# Residue replacements in a minibinder for ribosomal RNA large subunit methyltransferase H

The starting design is a 64-residue helical minibinder that lays its second and third helices against ribosomal RNA large subunit methyltransferase H from Eubacteriales. All structures and outcomes here come from computation, and none from a binding measurement.

Target sequence: MRIEILCVGKMKDGYFKAAQKEYLKRLSAFGKVDVVEIPDAPIPDHASEKECIEILRKEGEKLLAGMKKDTYFILLDVKGKDMDSVEFSETIKSLMVSGQSHLTFAIGGSLGVSQEVRNKAHLRLSLSSMTFTHNMTRVILLEQVYRAFSIINNRTYHK

Starting design: SIAALILAHAEGSEDGLLFRVFAEMVAESNGRISREQVERQLRWMAKRFGSDSFDELLERVERS

This is the structural model for those sequences.
């Protein structure tokens, strides 16, 4: 199984980058996992609703263009389905058993994602009930994926 | 400090990488992330990840 994590925006902080590198190293034991950064657009001060919608439309086009046609698309969405690690591992395992070979996770920019992107998602997943920075959200996703594969491979996850 | 507490906990945990990142984020906030926000976040992670490590850290933060 191959996993791509599409993120709107660049990870700039050294401690987040170091964490991402370590998670990708750990995940390489289970399969191919890549992070793809999509350029974000600056948001004008006092941006109008119309300007925000256009930013979201452009970011959405880039996100969707970055996805393989046959991918299973999982959108990170605060209003998405709330899953614990066991439920998430069962979801991933079910996709593997059904013959799905490619997963795409998407993390939107600071404005979220367009309605078109939400409508195209096969699953909308909630990773937090509060606003994290996009960098911390990416790290939490990497941890969640790592736990899911650890559970699938009968690895006990300890404190 | 709360960040130091989180970092110390990370040394003894399989969740240590996540805890180190969280500690660095809290430390760099220079107090803008309150104890209450840290506690709320740890409760959320404990529920979602289901690990004793998060419950233990939350208890230590609440007592500090």
């Amino acid at each position: 199984m191959r996993i791509e994590i599409l993120c709107v925006g660049k990870m700039k902080d050294g401690y987040f980058k170091a964490a991402q590198k370590e998670y990708l190293k750990r995940l390489s034991a289970f399969g191919k996992v890549d992070v793809v950064e999509i350029p974000d657009a600056p948001i004008p001060d006092h941006a109008s609703e119309k300007e925000c919608i256009e930013i979201l439309r452009k970011e959405g086009e880039k996100l969707l263009a970055g996805m393989k046609k046959d991918t299973y698309f999982i959108l990170l969405d605060v209003k998405g389905k709330d899953m614990d690690s066991v439920e998430f591992s069962e979801t991933i395992k079910s996709l593997m058993v059904s013959g799905q070979s490619h997963l795409t996770f998407a993390i939107g920019g600071s404005l979220g994602v367009s309605q078109e992107v939400r409508n195209k998602a096969h699953l909308r997943l909630s990773l937090s009930s509060m606003t994290f920075t996009h960098n911390m959200t990416r790290v939490i996703l990497l941890e969640q994926v790592y736990r899911a594969f650890s559970i699938i491979n009968n690895r006990t996850y300890h404190k | 400090s709360i960040a130091a507490l989180i970092l110390a906990h990370a040394e003894g945990s399989e969740d240590g990488l996540l805890f180190r990142v969280f500690a660095e984020m809290v430390a760099e906030s220079n107090g803008r992330i309150s104890r209450e926000q840290v506690e709320r976040q740890l409760r959320w992670m404990a529920k979602r990840f289901g690990s004793d490590s998060f419950d233990e850290l939350l208890e230590r933060v609440e007592r500090s």

On the binder's second helix, Leu17, Val21, Phe22 and Met25 cover a largely hydrophobic target surface that includes Tyr15, Phe16, Tyr23, Met136 and Val139. Binder Leu18 rests on target Glu143. On the third helix, Gln41 and Trp44 meet the target loop running from Leu127 to Phe132. Binder Arg48 forms a salt bridge with target Asp82, and binder Phe49 lies against target Glu143, Gln144 and Arg147.

Every replacement is in the binder. Each variant is built from and compared with the reference, the best design so far, which is initially the starting design.

## Glutamate in place of Leu18

This replacement is predicted to destabilize the complex severely and is dropped. Leucine lies against target Glu143, so glutamate would plausibly bring two negative charges together while removing hydrophobic surface. The variant has no reliable modelled placement, so its contacts cannot be checked.

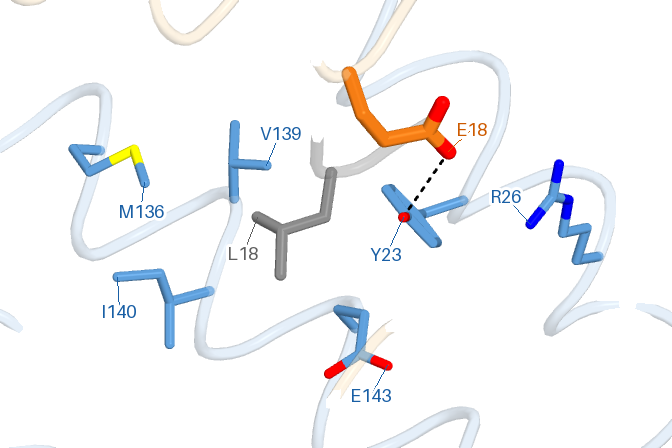
Glutamate (new, orange) in place of Leu18 (old, gray), with target residues including Val139 and Glu143 in blue. Each close-up shows one of several predicted models, with close polar atoms joined by dashes; the text follows the consensus of the predictions, so the two can differ.

## Phenylalanine in place of Leu18, methionine in place of Gln41

The variant is a better predicted binder and becomes the reference. Phe18 keeps the contact with target Glu143 and also reaches Met136, Val139 and Ile140. Met41 touches target Met130 as well as Phe132, which binder Met45 now meets too. Broader hydrophobic packing probably helps, although either replacement could be responsible.

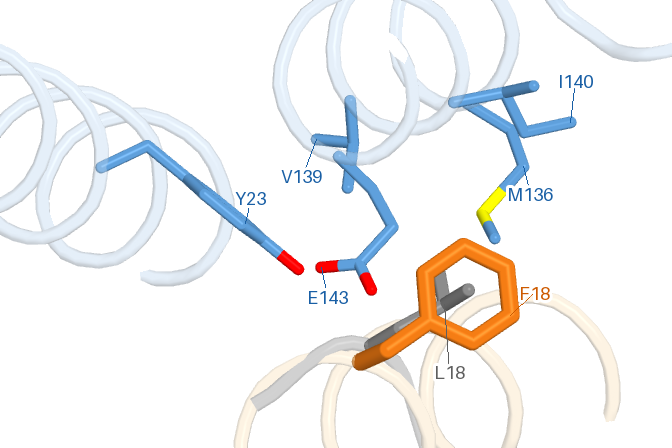
Phenylalanine in place of Leu18, with target Met136, Val139, Ile140 and Glu143.

## Leucine in place of Phe18, serine in place of Trp44

Predicted binding is essentially unchanged, and the reference stands. Leucine retreats to target Glu143 alone. Serine exchanges tryptophan's packing against target Leu127, Ser128, Met130 and Ile140 for a hydrogen bond to Ser128. The contacts do not explain why losing so much packing costs so little.

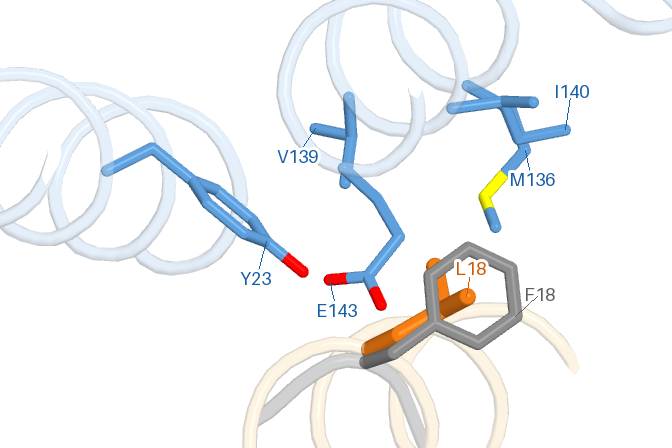
Leucine in place of Phe18, with target Met136, Ile140 and Glu143.

## Arginine in place of Met25, histidine in place of Arg48

This pair is predicted to bind about as tightly as the reference and is not kept. Arg25 stays on target Met136 while trading Phe132 for Phe16 and Thr133. His48 makes a hydrogen bond to target Asp82 instead of a salt bridge, and the backbone bonding to target Ser85 survives.

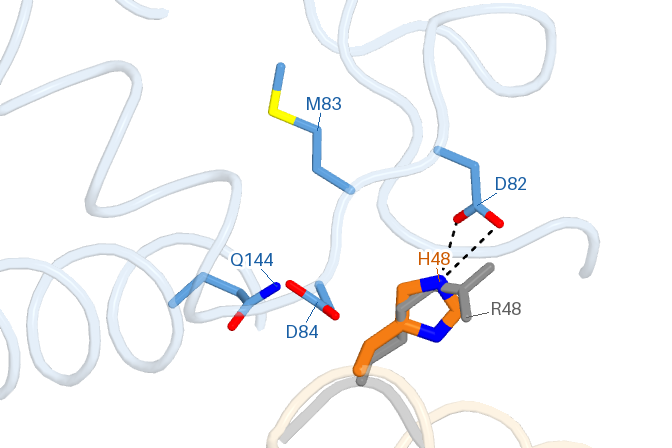
Histidine in place of Arg48, with target Asp82, Met83 and Asp84.

## Asparagine in place of Leu17, glutamine in place of Arg20

The variant is predicted to bind more weakly and is set aside. Leu17 spreads across target Ala19, Glu22, Tyr23 and Arg26, whereas Asn17 offers only a backbone hydrogen bond to Arg26. Gln20 loses the backbone bond to target Tyr15, and binder Val21 leaves target Met136 and Val139. Thinner packing along the second helix is a likely cause.

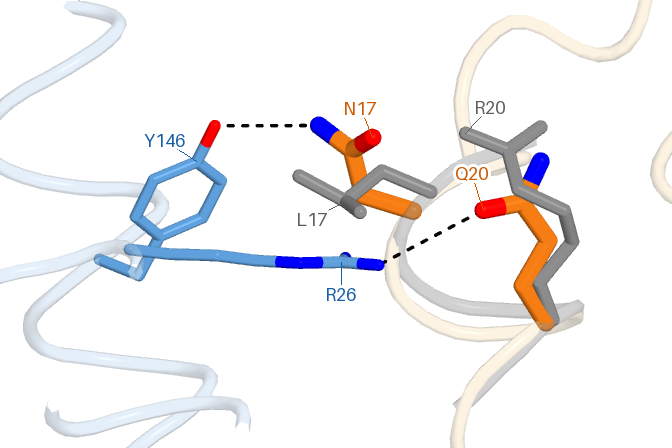
Asparagine in place of Leu17 and glutamine in place of Arg20, with target Arg26 and Tyr146 and the old binder overlaid on the new pose.

## Glutamate in place of Asp55

The predicted stability of the complex hardly changes, so aspartate stays. Neither residue makes a lasting target contact from this site on the fourth helix, and the charge is conserved. Binder Trp44 loses its hydrogen bond to the backbone of target Leu127 without evident cost.

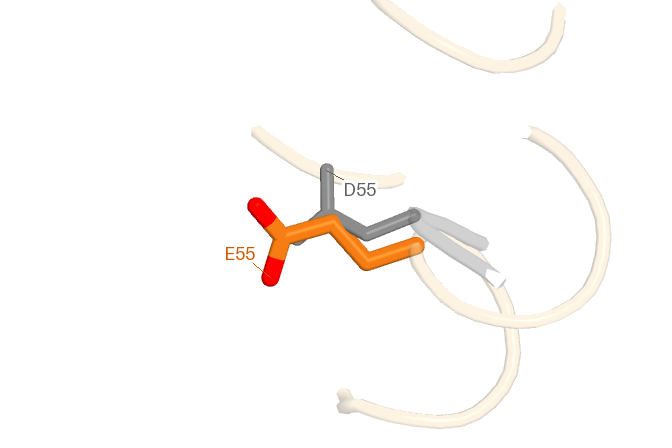
Glutamate in place of Asp55, with no target residue near enough to show.

## Leucine in place of Arg48

Leucine is predicted to stabilize the complex and joins the reference. The salt bridge to target Asp82 and the packing against Met83 and Asp84 give way to packing against target Leu127 and Gln144. Backbone bonding to target Ser85 remains. A compact nonpolar side chain seems to suit this spot better than a flexible charged one, which is costly to strip of water.

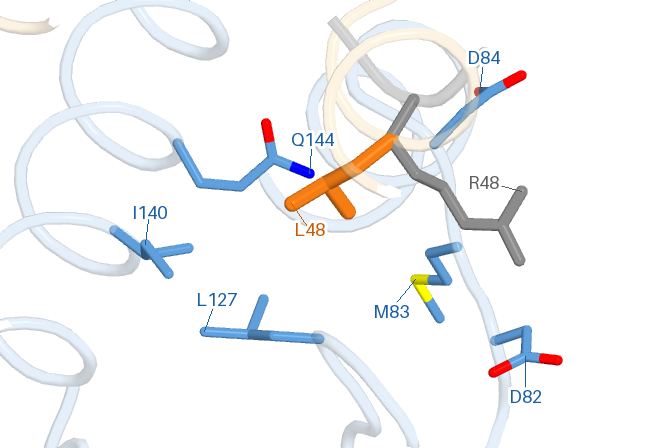
Leucine in place of Arg48, with target Asp82, Leu127 and Gln144.

## Serine in place of Arg40, tyrosine in place of Trp44

The result is a poorer predicted binder, and the reference holds. Position 40 touches target Met130 either way. Tyr44 moves from target Ser129 and Met130 onto Leu127 and Ser128, adding hydrogen bonds to target Asp82 and the loop backbone. These may not offset losses elsewhere, including binder Val21's contact with target Met136.

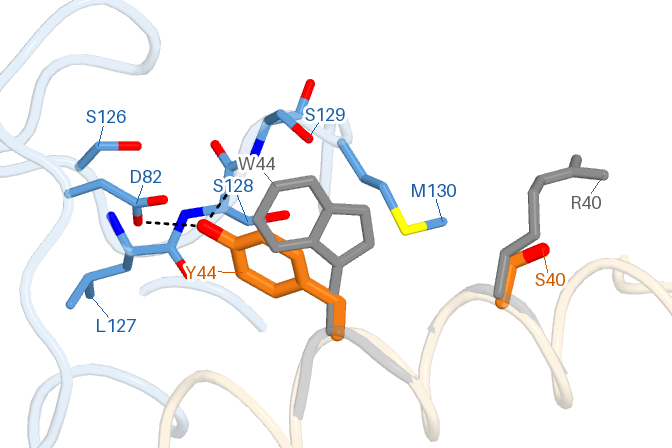
Tyrosine in place of Trp44 and serine in place of Arg40, with target Asp82 and Ser126 through Met130.

## Isoleucine in place of Val21

This variant is predicted to bind much more weakly, so valine stays. Valine sits among target Phe16, Met136 and Val139. Isoleucine loses Met136 and picks up Ala19 and Tyr23, while binder Leu17 comes off target Ala19. Such a large effect from one extra carbon suggests a tight fit, although the contacts alone do not establish crowding.

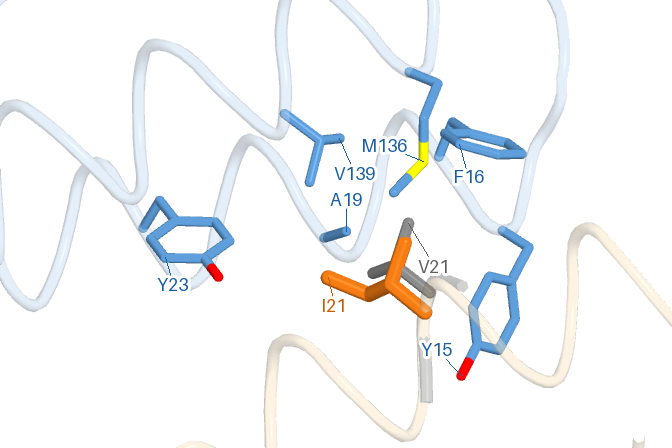
Isoleucine in place of Val21, with target Phe16, Ala19, Tyr23 and Met136.

## Tyrosine in place of both Leu17 and Val21

The pair is predicted to destabilize the complex greatly and is discarded. In the reference, both side chains lie against the target helix carrying Phe16, Ala19 and Tyr23. Two bulky rings may not fit there, but no trustworthy bound arrangement emerges to confirm this.

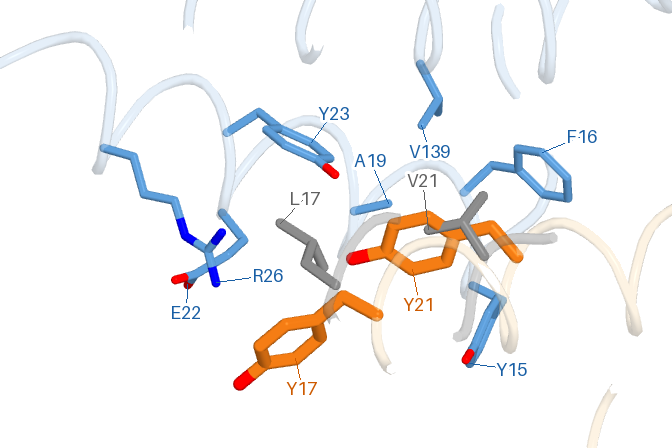
Tyrosine in place of Leu17 and Val21, with target Phe16, Ala19 and Tyr23.

## Glutamine in place of Glu14, tyrosine in place of Leu48

This is a poorer predicted binder, and neither replacement is kept. In its loop, Glu14 has no persistent partner, and Gln14 only grazes target Tyr157. Tyr48 leaves target Leu127 and Gln144 for Asp82, Met83 and Asp84, hydrogen bonding to Asp82. That resembles arginine's arrangement, suggesting again that leucine's contacts are more useful.

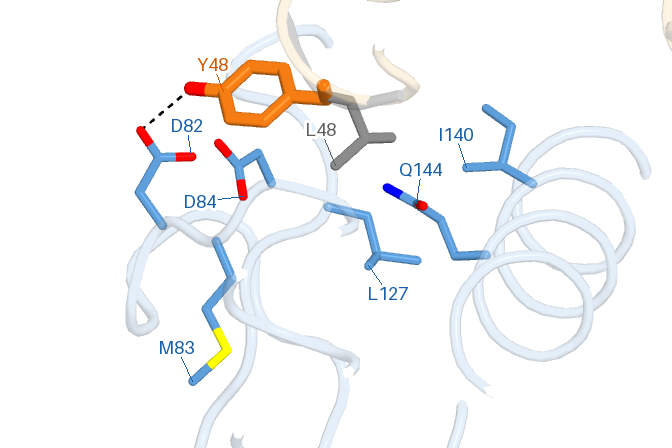
Tyrosine in place of Leu48, with target Asp82, Asp84, Leu127 and Gln144.

## Tryptophan in place of Phe49

The variant is predicted to bind more weakly and is dropped. Tryptophan retains the packing against target Glu143, Gln144 and Arg147, adding Ile140 and a hydrogen bond to Gln144. However, binder Leu48 loses target Gln144 and a hydrogen bond to Ser85. The larger ring apparently gains contacts at its neighbor's expense.

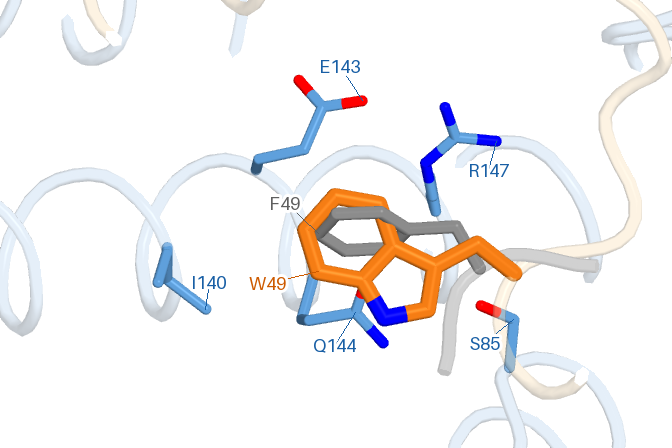
Tryptophan in place of Phe49, with target Ser85, Ile140 and Gln144.

## Lysine in place of both Phe18 and Arg20

The variant is a far poorer predicted binder and goes no further. It cannot be placed on the target with confidence. Lys20 preserves arginine's charge near target Arg26, but Lys18 introduces a charge where phenylalanine covers target Met136, Val139 and Ile140. Given the earlier glutamate result, position 18 is the likelier cause.

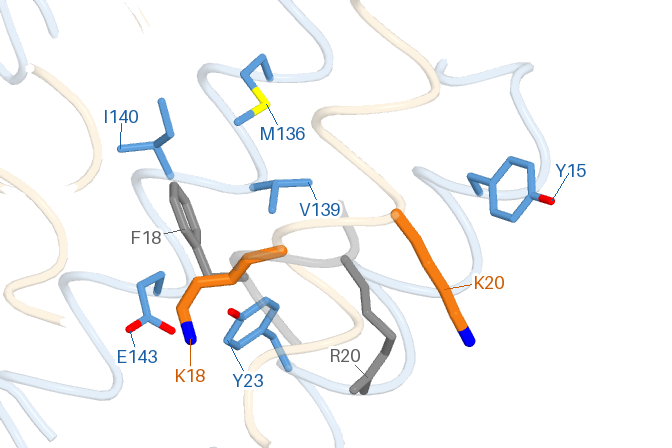
Lysine in place of Phe18 and Arg20, with target Tyr15, Met136, Val139 and Ile140.

## Leucine in place of Phe49, asparagine in place of Ser51

Together these are predicted to destabilize the complex sharply, leaving the reference unchanged. Leu49 keeps target Arg147 but loses Glu143 and Gln144, and Asn51 gives up serine's faint contact with Arg147. The binder shifts, and its Phe18 leaves target Val139. Leucine may be unable either to fill the ring's space or to compensate with side-chain hydrogen bonds.

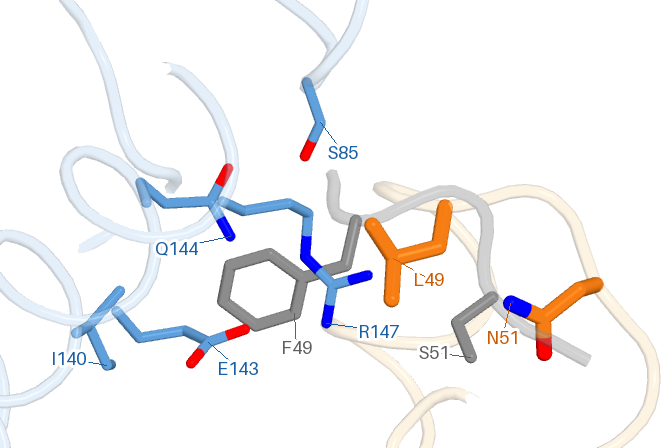
Leucine in place of Phe49 and asparagine in place of Ser51, with target Glu143, Gln144 and Arg147.

## Glutamate in place of Phe49

Predicted binding is about the same, so glutamate is not adopted. The binder shifts, and Glu49 forms hydrogen bonds to target Ser85 and Gln144 and a salt bridge with Arg147. These gains may be cancelled by the lost ring packing and by repulsion from target Glu143.

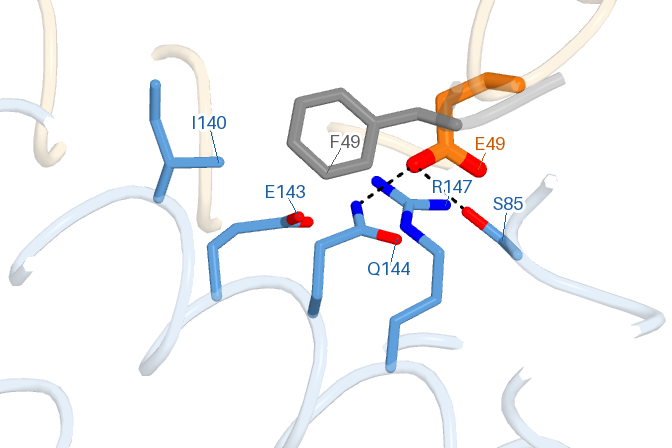
Glutamate in place of Phe49, with target Ser85, Glu143, Gln144 and Arg147.

## Methionine in place of Glu24, glutamine in place of Met41

This variant is predicted to bind more weakly and is not carried forward. Position 24 rests on target Tyr15 before and after. Gln41 keeps target Phe132 but loses Met130, and binder Met45 slips off Phe132. This fits a preference for nonpolar packing along the target loop, though position 41 is not tested alone.

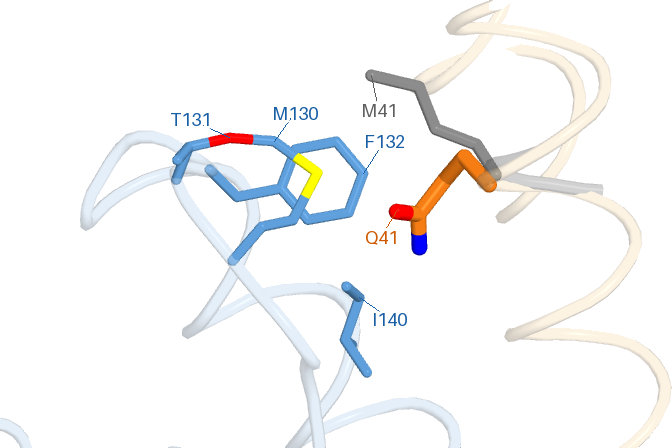
Glutamine in place of Met41, with target Met130 and Phe132.

## Glutamine in place of Phe49, arginine in place of Gly50

The variant is predicted to bind more tightly and becomes the reference. Where phenylalanine mainly supplies packing, Gln49 hydrogen bonds to target Ser85, Glu143, Gln144 and Arg147. Its neutral amide can both donate and accept, plausibly avoiding glutamate's repulsion. In the adjoining loop, Arg50 adds a salt bridge to target Asp84 that glycine cannot make. The binder also shifts, so the gain cannot be assigned to one replacement.

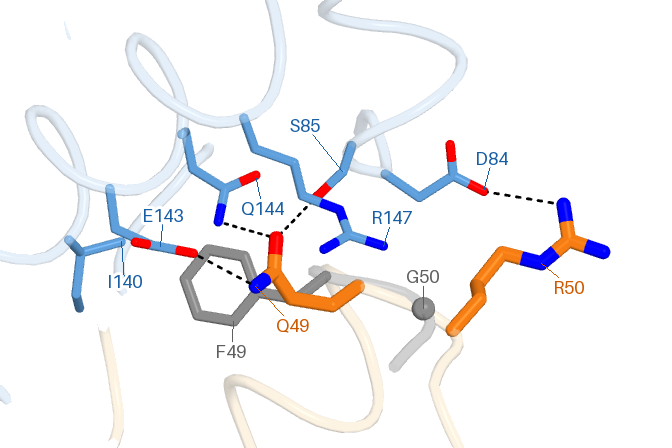
Glutamine in place of Phe49 and arginine in place of Gly50, with target Asp84, Ser85, Glu143, Gln144 and Arg147.

## Tyrosine in place of Phe18, threonine in place of Ile33

This is a much poorer predicted binder, and the reference stays. Phe18 now touches only target Glu143, and tyrosine adds Val139 and Ile140. However, Thr33 loses the binder loop's contact with target Tyr15, and the binder moves. Placing a hydroxyl against nonpolar surface, losing the loop contact, or both could account for the decline.

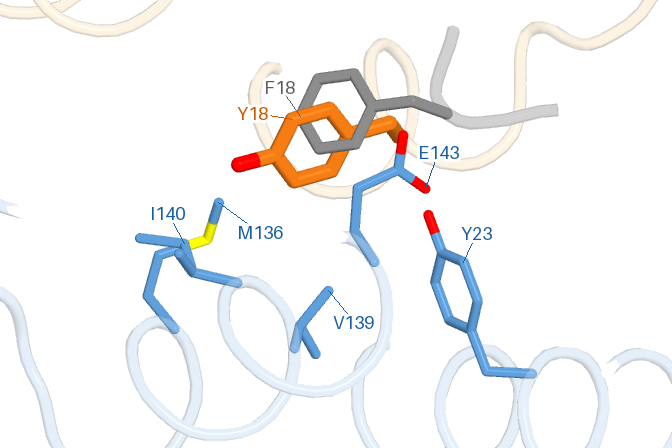
Tyrosine in place of Phe18, with target Val139, Ile140 and Glu143.

## The final design and what the target favors

The best design has phenylalanine in place of Leu18, methionine in place of Gln41, leucine in place of Arg48, glutamine in place of Phe49 and arginine in place of Gly50. It is a far better predicted binder than the start, with a confidently modelled interface.

Final design: SIAALILAHAEGSEDGLFFRVFAEMVAESNGRISREQVERMLRWMAKLQRSDSFDELLERVERS

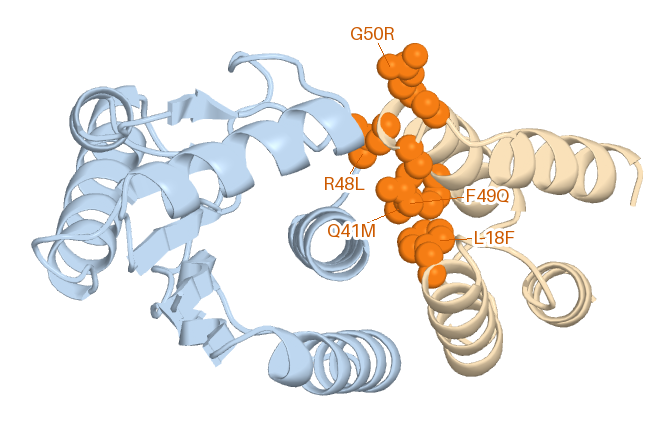
The final complex, with the target pale blue, the binder pale orange and side chains that differ from the start as orange spheres.

The predictions favor a hydrophobic face on the binder's second helix: leucine at 17, phenylalanine or leucine at 18, and a small valine at 21. Binder Met25 and Ile33 extend this face over target Tyr15. On the third helix, binder Met41 and Trp44 cover the target loop around Phe132, although tryptophan appears dispensable in one paired variant.

Around the end of that helix, the favored combination is compact leucine at 48, with its backbone bonded to target Ser85, neutral hydrogen-bonding glutamine at 49, and positive arginine at 50 facing target Asp84.

The predictions disfavor glutamate at binder position 18, extra bulk at 21 and tryptophan at 49. Paired replacements also caution against asparagine at 17, lysine or tyrosine at 18, tyrosine at 44 or 48, and leucine at 49. Added contacts alone are a poor guide, since a larger side chain can gain them while loosening its neighbors.